Mutational analysis of a nanobody modelled against 5-hydroxyisourate hydrolase

The site on bacterial 5-hydroxyisourate hydrolase posed a problem of mixed chemistry. Leucines lay among arginines, histidines and small hydroxyl-bearing residues, so a binder had to cover nonpolar surface without depriving neighbouring polar groups of hydrogen-bonding partners. All structures and binding outcomes described here were predicted computationally, and none was measured.

Target sequence: MSAITTHVLDTSRGCPASGVLVVLEVGDDGGYREVGRGTTDGDGRQKGLLPPGERPLQGRYRLTFHTGAYYAALGCESFYPTVSILFEIRDPAQHHHVPLLLSPHGYTTYRGS

Starting nanobody (VHH) sequence: QVQLQESGGGLVQAGGSLRLSCAASGRTSGIIPIGWFRQAPGKEREFVATVYPRIGLIVYADFVKGRFTLSRDNAKNMVYLQMNSLKPEDTAVYYCGALAPVDEDDDDDLAFYWGQGTQVTVSS

Residues were numbered sequentially along each chain, not by an antibody scheme. In the starting model, the nanobody's third complementarity-determining region (CDR3) lay against target His7, Leu9, Arg45 and their neighbours, while CDR1, CDR2 and the framework made further contacts. Each trial introduced nanobody mutations into the current lead, initially the starting design, and was compared with it.

Trial 1. The mutations p.Tyr52Lys/p.Asp109Leu replaced a CDR2 tyrosine resting on target Leu101 and Thr108, and a CDR3 aspartate salt-bridged to target Arg45. Together, they appeared binding-neutral in the prediction and were not retained. Lys52 only grazed target Ser103, Gly106 and Thr108, while Leu109 packed against target His7 and Arg45. Nanobody Pro53 reached target Leu101, and nanobody Arg54 replaced Ile32 against target Tyr110, so gains may have offset losses.

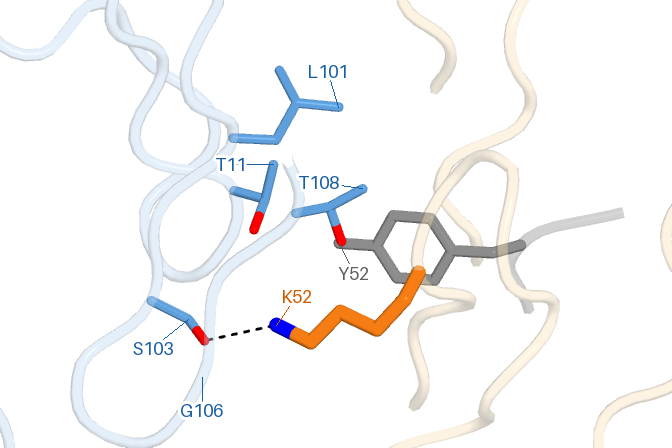
The p.Tyr52Lys site with target Leu101, Ser103, Gly106 and Thr108, showing the old side chain in gray, the new in orange and target residues in blue. In every panel, a dashed line is a polar contact in that particular model; the text counts only contacts that most of the models share.

Trial 2. In p.Ile32Trp/p.Phe112Glu, the original CDR1 isoleucine had touched target Tyr110, and the CDR3 phenylalanine had covered target Leu9, Gly14 and Cys15. This variant's predicted binding was weaker than that of the current lead. No reliable pose emerged. A carboxylate probably suited the nonpolar patch poorly, although the bulky tryptophan could also have contributed.

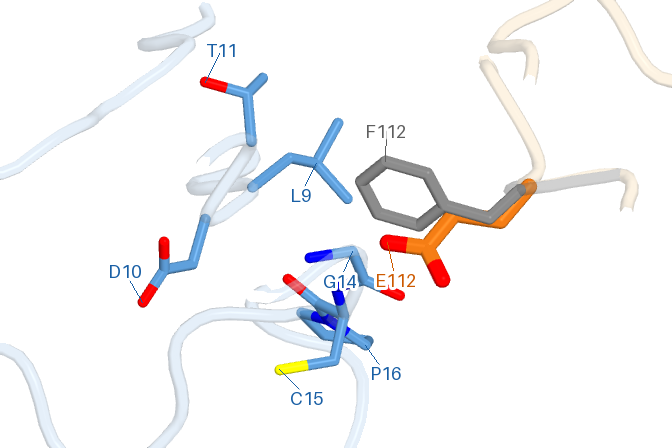
The p.Phe112Glu mutation laid onto the earlier pose, with target Leu9, Gly14 and Cys15.

Trial 3. The pair p.Pro53Val/p.Asp109Asn changed a CDR2 proline with no consistent target contact and the aspartate paired with target Arg45. It strengthened the predicted interaction, and the variant became the current lead. Asn109 hydrogen-bonded to and packed against that arginine, while Val53 remained without a steady partner. These contacts did not readily explain the gain.

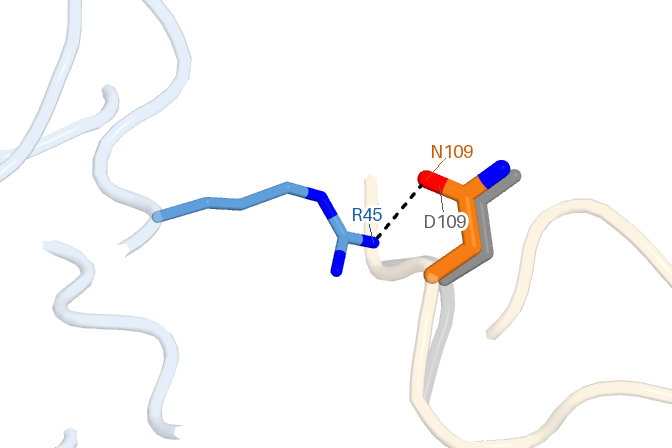
The p.Asp109Asn site with target Arg45.

Trial 4. Both mutations in p.Leu99Trp/p.Asp108Leu fell in CDR3. Leu99 had contacted target Leu9 and Leu101. Asp108 had leaned on target His97 and hydrogen-bonded to the backbone of target Ser113 and, through its own backbone, to target Arg45. Taken together, the mutations appeared to disfavor predicted binding strongly, and the complex could not be modelled with confidence. Crowding by tryptophan or loss of the aspartate's polar side chain could have been responsible.

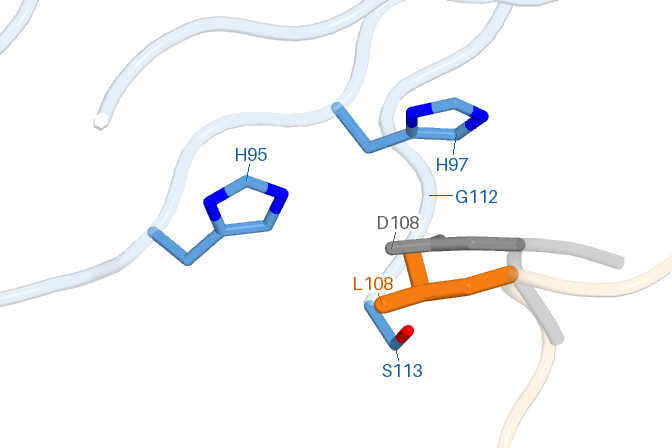
The p.Asp108Leu mutation laid onto the earlier pose, with target His95, His97 and Ser113.

Trial 5. In p.Pro33Ile/p.Leu110His, the CDR1 proline had brushed target Leu101 and the CDR3 leucine had rested on target Leu9. Computed binding was on par with that of the current lead, which was kept. Ile33 packed against target Thr11, and nanobody Phe47 gained a main-chain hydrogen bond with target Ser12. His110, however, only skimmed target His7, Arg45 and Tyr110, and nanobody Asp108 lost its bond to target Ser113. The effects may have cancelled.

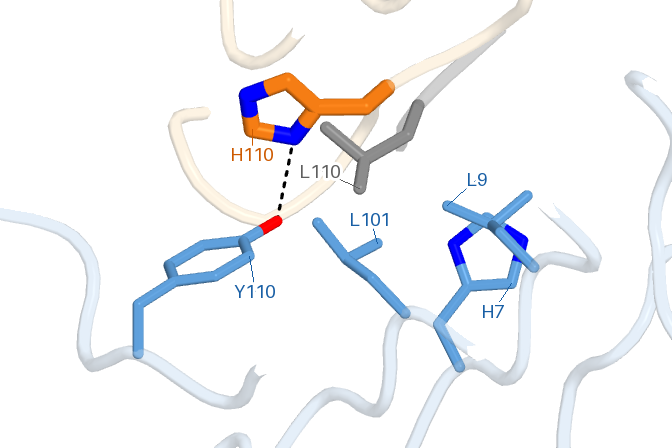
The p.Leu110His site with target His7, Leu9, Leu101 and Tyr110.

Trial 6. The single mutation p.Tyr52Glu removed the CDR2 ring lying against target Thr108. It weakened the predicted interaction. Glu52 made only marginal contact with that threonine, suggesting that in this background nothing compensated for the lost aromatic packing.

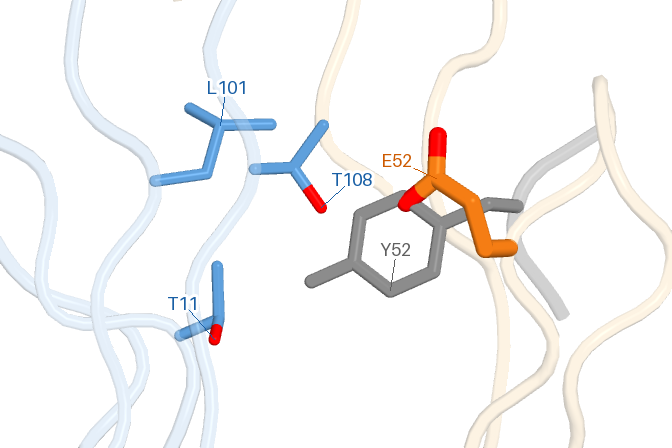
The p.Tyr52Glu site with target Thr11, Leu101 and Thr108.

Trial 7. The pair p.Asp108Glu/p.Leu110Pro altered the CDR3 aspartate that engaged target Arg45, His97 and Ser113, and the leucine on target Leu9. Jointly, they appeared highly unfavorable to modelled binding, leaving no dependable pose. Glutamate preserved the charge but may have reached too far, and proline may have distorted the loop.

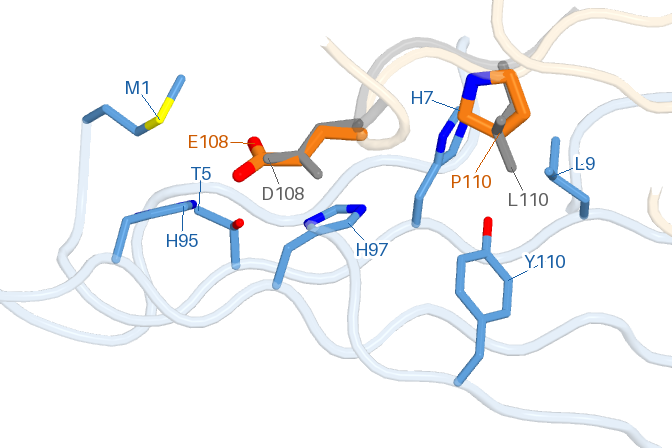
The p.Asp108Glu/p.Leu110Pro sites with target His7, Leu9, His95 and His97.

Trial 8. The reversion p.Asn109Asp replaced the CDR3 amide that bonded to and packed against target Arg45. Predicted binding was comparable to that of the current lead, so asparagine stayed. Asp109 restored the salt bridge, and the arginine seemed to accept a charged or a neutral partner equally well. This pointed tentatively to Val53 as the source of the gain in trial 3.

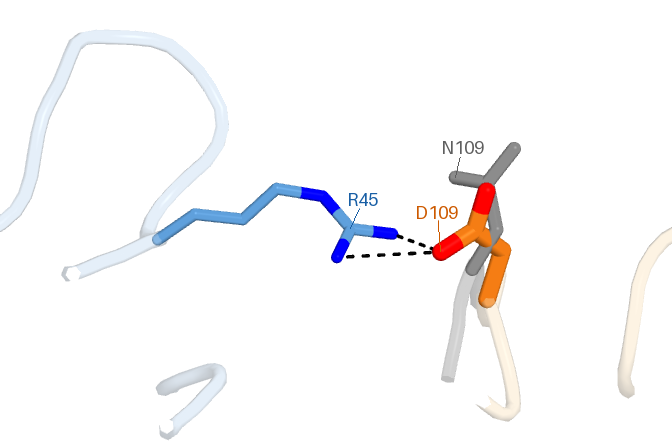
The p.Asn109Asp site with target Arg45.

Trial 9. With p.Tyr52Arg/p.Phe112Leu, two aromatic rings were exchanged, one in CDR2 on target Thr108 and one in CDR3 over target Leu9, Gly14 and Cys15. The pair greatly weakened the predicted interaction, and no trustworthy placement was found. Leucine, though hydrophobic, may have been an inadequate substitute for a flat ring, but its effect could not be separated from that of the arginine.

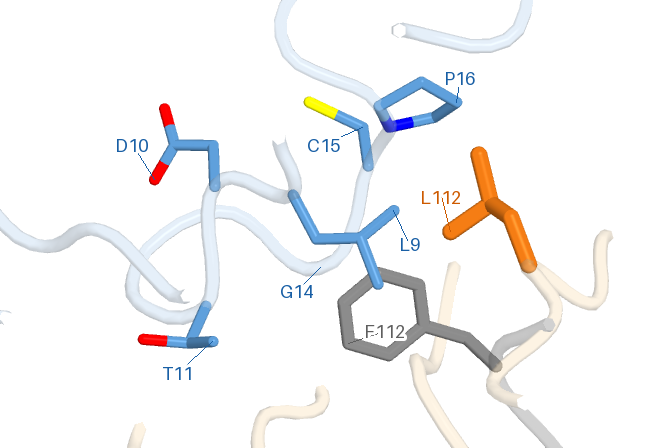
The p.Phe112Leu site with target Leu9, Gly14 and Cys15.

Trial 10. Within CDR2, p.Tyr52Glu/p.Leu57Arg changed the tyrosine on target Thr108 and a leucine with no regular target contact. Together, they appeared to favor predicted binding strongly, and this variant became the current lead. Both new residues lightly touched target His105, while nanobody Ile34, Phe37 and Val53 gained packing on target Thr11, Ser12 and Leu101, respectively. Since Glu52 alone had been unfavorable, Arg57 made the difference, independently or in concert with it. The opposite charges may have organized the loop and improved its seating.

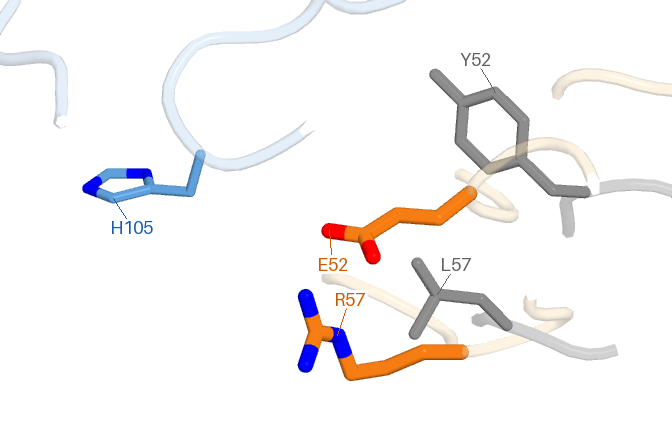
The p.Tyr52Glu/p.Leu57Arg sites with target His105, the old binder laid onto the new pose.

Trial 11. The double reversion p.Val53Pro/p.Asn109Asp affected the CDR2 valine, which packed on target Leu101 and bonded through its backbone to target Thr108, and the CDR3 asparagine bonded to target Arg45. Modelled binding roughly matched that of the current lead, which stood. Pro53 kept the valine's contacts and added target Thr11, while Asp109 formed a salt bridge with target Arg45 and a hydrogen bond to target His7. Nanobody Leu99 and Asp108 lost contacts, however. The advantage seen in trial 3 thus seemed to depend on context.

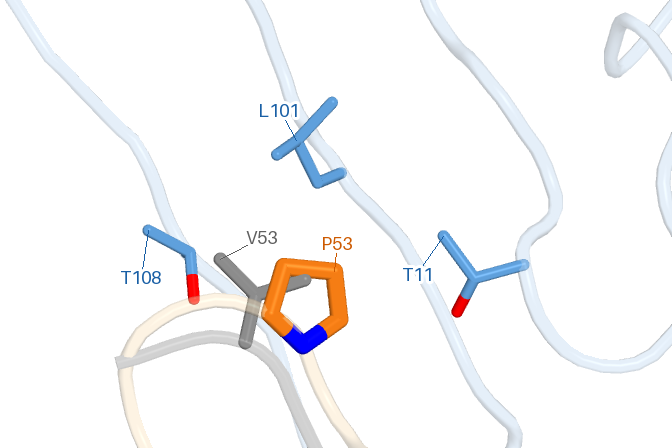
The p.Val53Pro site with target Thr11, Leu101 and Thr108.

Trial 12. In p.Leu99Gln/p.Asn109Tyr, the CDR3 leucine had spanned target Leu9 and Leu101, and the asparagine had bonded to target Arg45. These mutations severely weakened the predicted interaction and yielded no convincing pose. A polar amide was probably a poor match for the two target leucines, though the large tyrosine may also have interfered.

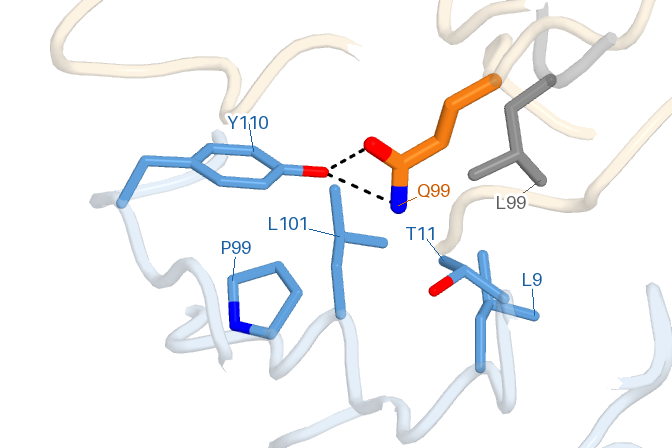
The p.Leu99Gln site with target Leu9, Thr11 and Leu101.

Trial 13. The mutation p.Asp107Pro replaced a CDR3 residue whose backbone hydrogen-bonded to target Tyr110. Taken on its own, it appeared to disfavor predicted binding. Pro107 had no lasting target contact, nanobody Asp108 lost its hold on target Arg45 and His97, and nanobody Leu110 left target Leu9. Proline lacks an amide hydrogen and restricts the backbone, which may have displaced this whole segment.

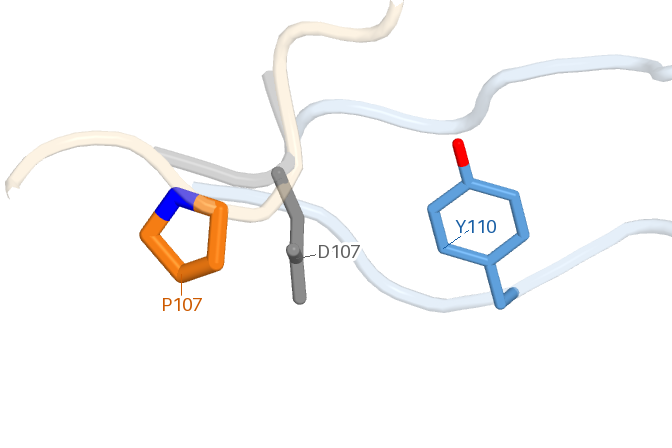
The p.Asp107Pro site with target Tyr110.

Trial 14. In p.Thr50Ile, the original CDR2 threonine had only grazed target Thr11. The variant's computed binding was far weaker than that of the current lead. Ile50 touched the same residue just as lightly. Nanobody Ile34 and Phe37 lost packing along target Thr11 to Arg13, while nanobody Phe47, Glu52 and Asp108 gained contacts. This exchange did not account for so large a penalty, although the hydroxyl or smaller size of threonine may have mattered locally.

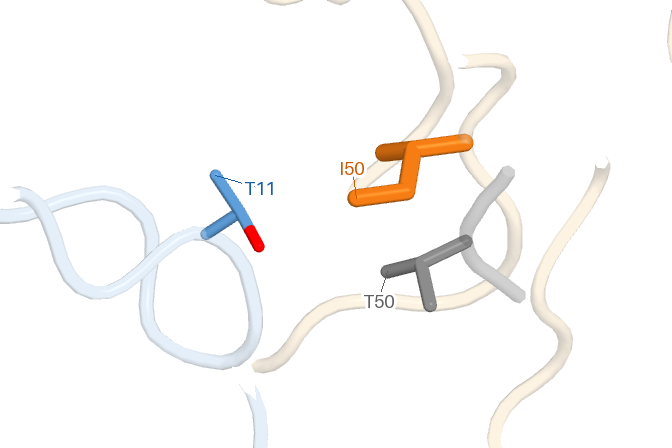
The p.Thr50Ile site with target Thr11.

Trial 15. The mutation p.Pro33Leu replaced a CDR1 proline that by then had no stable target contact. It strengthened the predicted interaction and was carried into the current lead. Leu33 packed against target Thr11, nanobody Phe47 gained packing and a main-chain hydrogen bond with target Ser12, and nanobody Glu52 bonded to target Thr108. Nanobody Ile34 and Phe37 lost contacts much as in trial 14, so the leucine's own packing was a plausible source of the benefit.

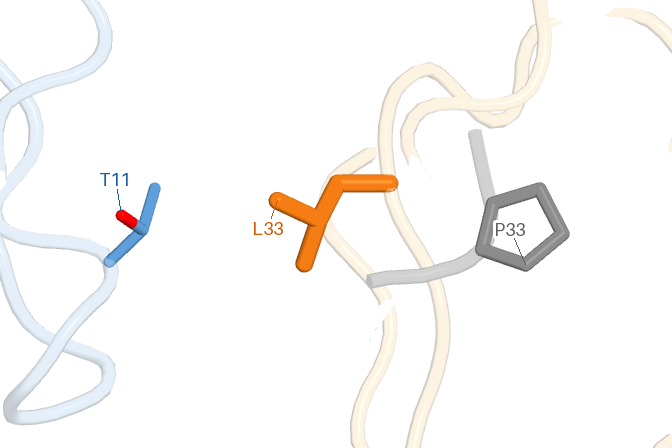
The p.Pro33Leu site with target Thr11, the old binder laid onto the new pose.

Trial 16. The pair p.Leu33Phe/p.Phe112Ser changed the CDR1 leucine on target Thr11 and the CDR3 ring over target Leu9, Gly14 and Cys15. In combination, they appeared to disfavor predicted binding heavily. The nanobody adopted a different pose, with Phe33 on target Thr11, Arg13 and Gly14, and Ser112 on target Pro16. Serine was probably too small to cover the original patch, and the new ring may have encouraged the shift.

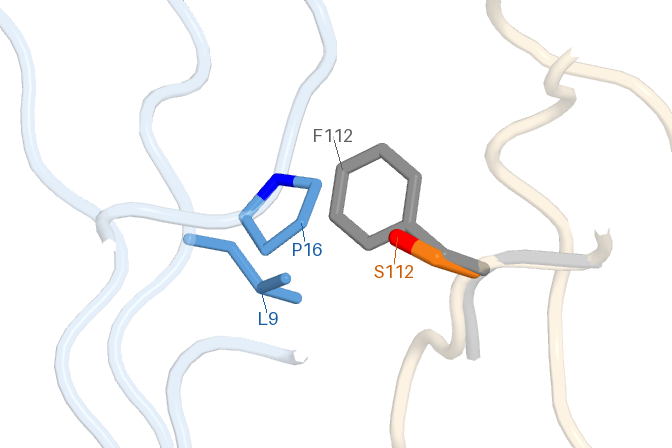
The p.Phe112Ser site with target Leu9 and Pro16, the old binder laid onto the new pose.

Trial 17. In p.Leu110Pro/p.Phe112Pro, both original CDR3 residues had contacted target Leu9, and the phenylalanine had also covered target Gly14 and Cys15. Predicted binding was much weaker than that of the current lead, and no pose could be assigned with confidence. The prolines probably both reduced hydrophobic coverage and constrained the loop.

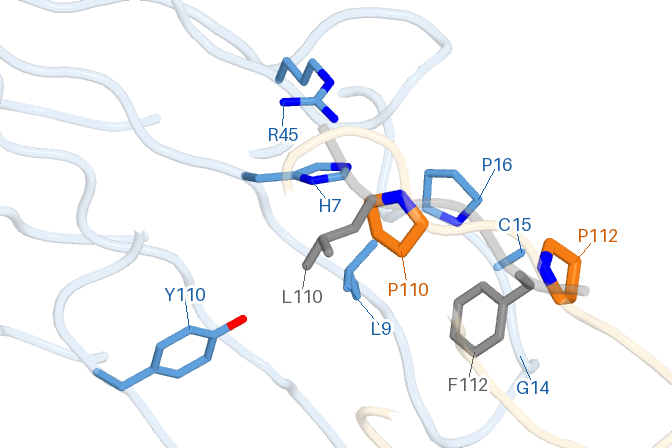
The p.Leu110Pro/p.Phe112Pro sites with target His7, Leu9, Gly14 and Cys15.

The best design overall came from trial 15 and carried p.Pro33Leu/p.Tyr52Glu/p.Pro53Val/p.Leu57Arg/p.Asp109Asn. Its interface was modelled with confidence, and its predicted binding far exceeded that of the starting design.

Final nanobody sequence: QVQLQESGGGLVQAGGSLRLSCAASGRTSGIILIGWFRQAPGKEREFVATVEVRIGRIVYADFVKGRFTLSRDNAKNMVYLQMNSLKPEDTAVYYCGALAPVDEDDDDNLAFYWGQGTQVTVSS

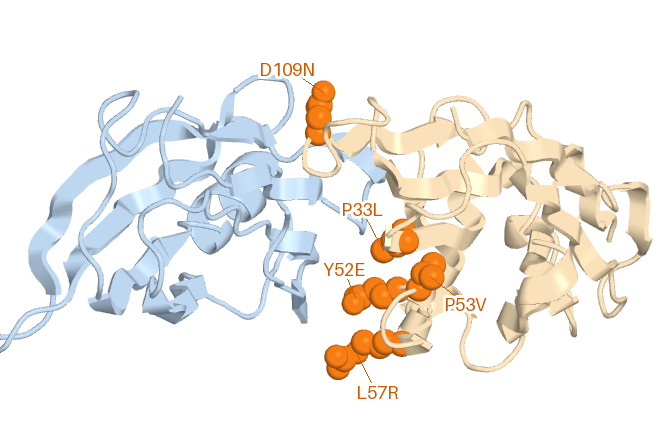
The final complex, with the target in pale blue, the nanobody in pale orange and side chains differing from the start as orange spheres.

Overall, the predictions favored hydrophobic coverage of target Leu9, Gly14 and Cys15, supplied by nanobody Leu99, Leu110 and the aromatic Phe112, with framework Phe37 and Trp114 also on target Gly14. Every variant that replaced Leu99 or Phe112 fared worse, although each carried a second mutation. Along the adjacent target loop, the models favored an aliphatic residue, nanobody Leu33, on Thr11, with nanobody Phe47 on Ser12.

At the polar margin, the predictions favored keeping nanobody Asp108 against target His97 and Ser113, and accepted either asparagine or aspartate at position 109 opposite target Arg45. In CDR2, Arg54 lay on target Tyr110 and Glu52 bonded to target Thr108, but the glutamate was favored only alongside Arg57, which itself made no steady contact in the final model. The changes to avoid, on these predictions, were isoleucine at nanobody position 50, proline in the contacting stretch of CDR3, and polar or small replacements at positions 99 and 112.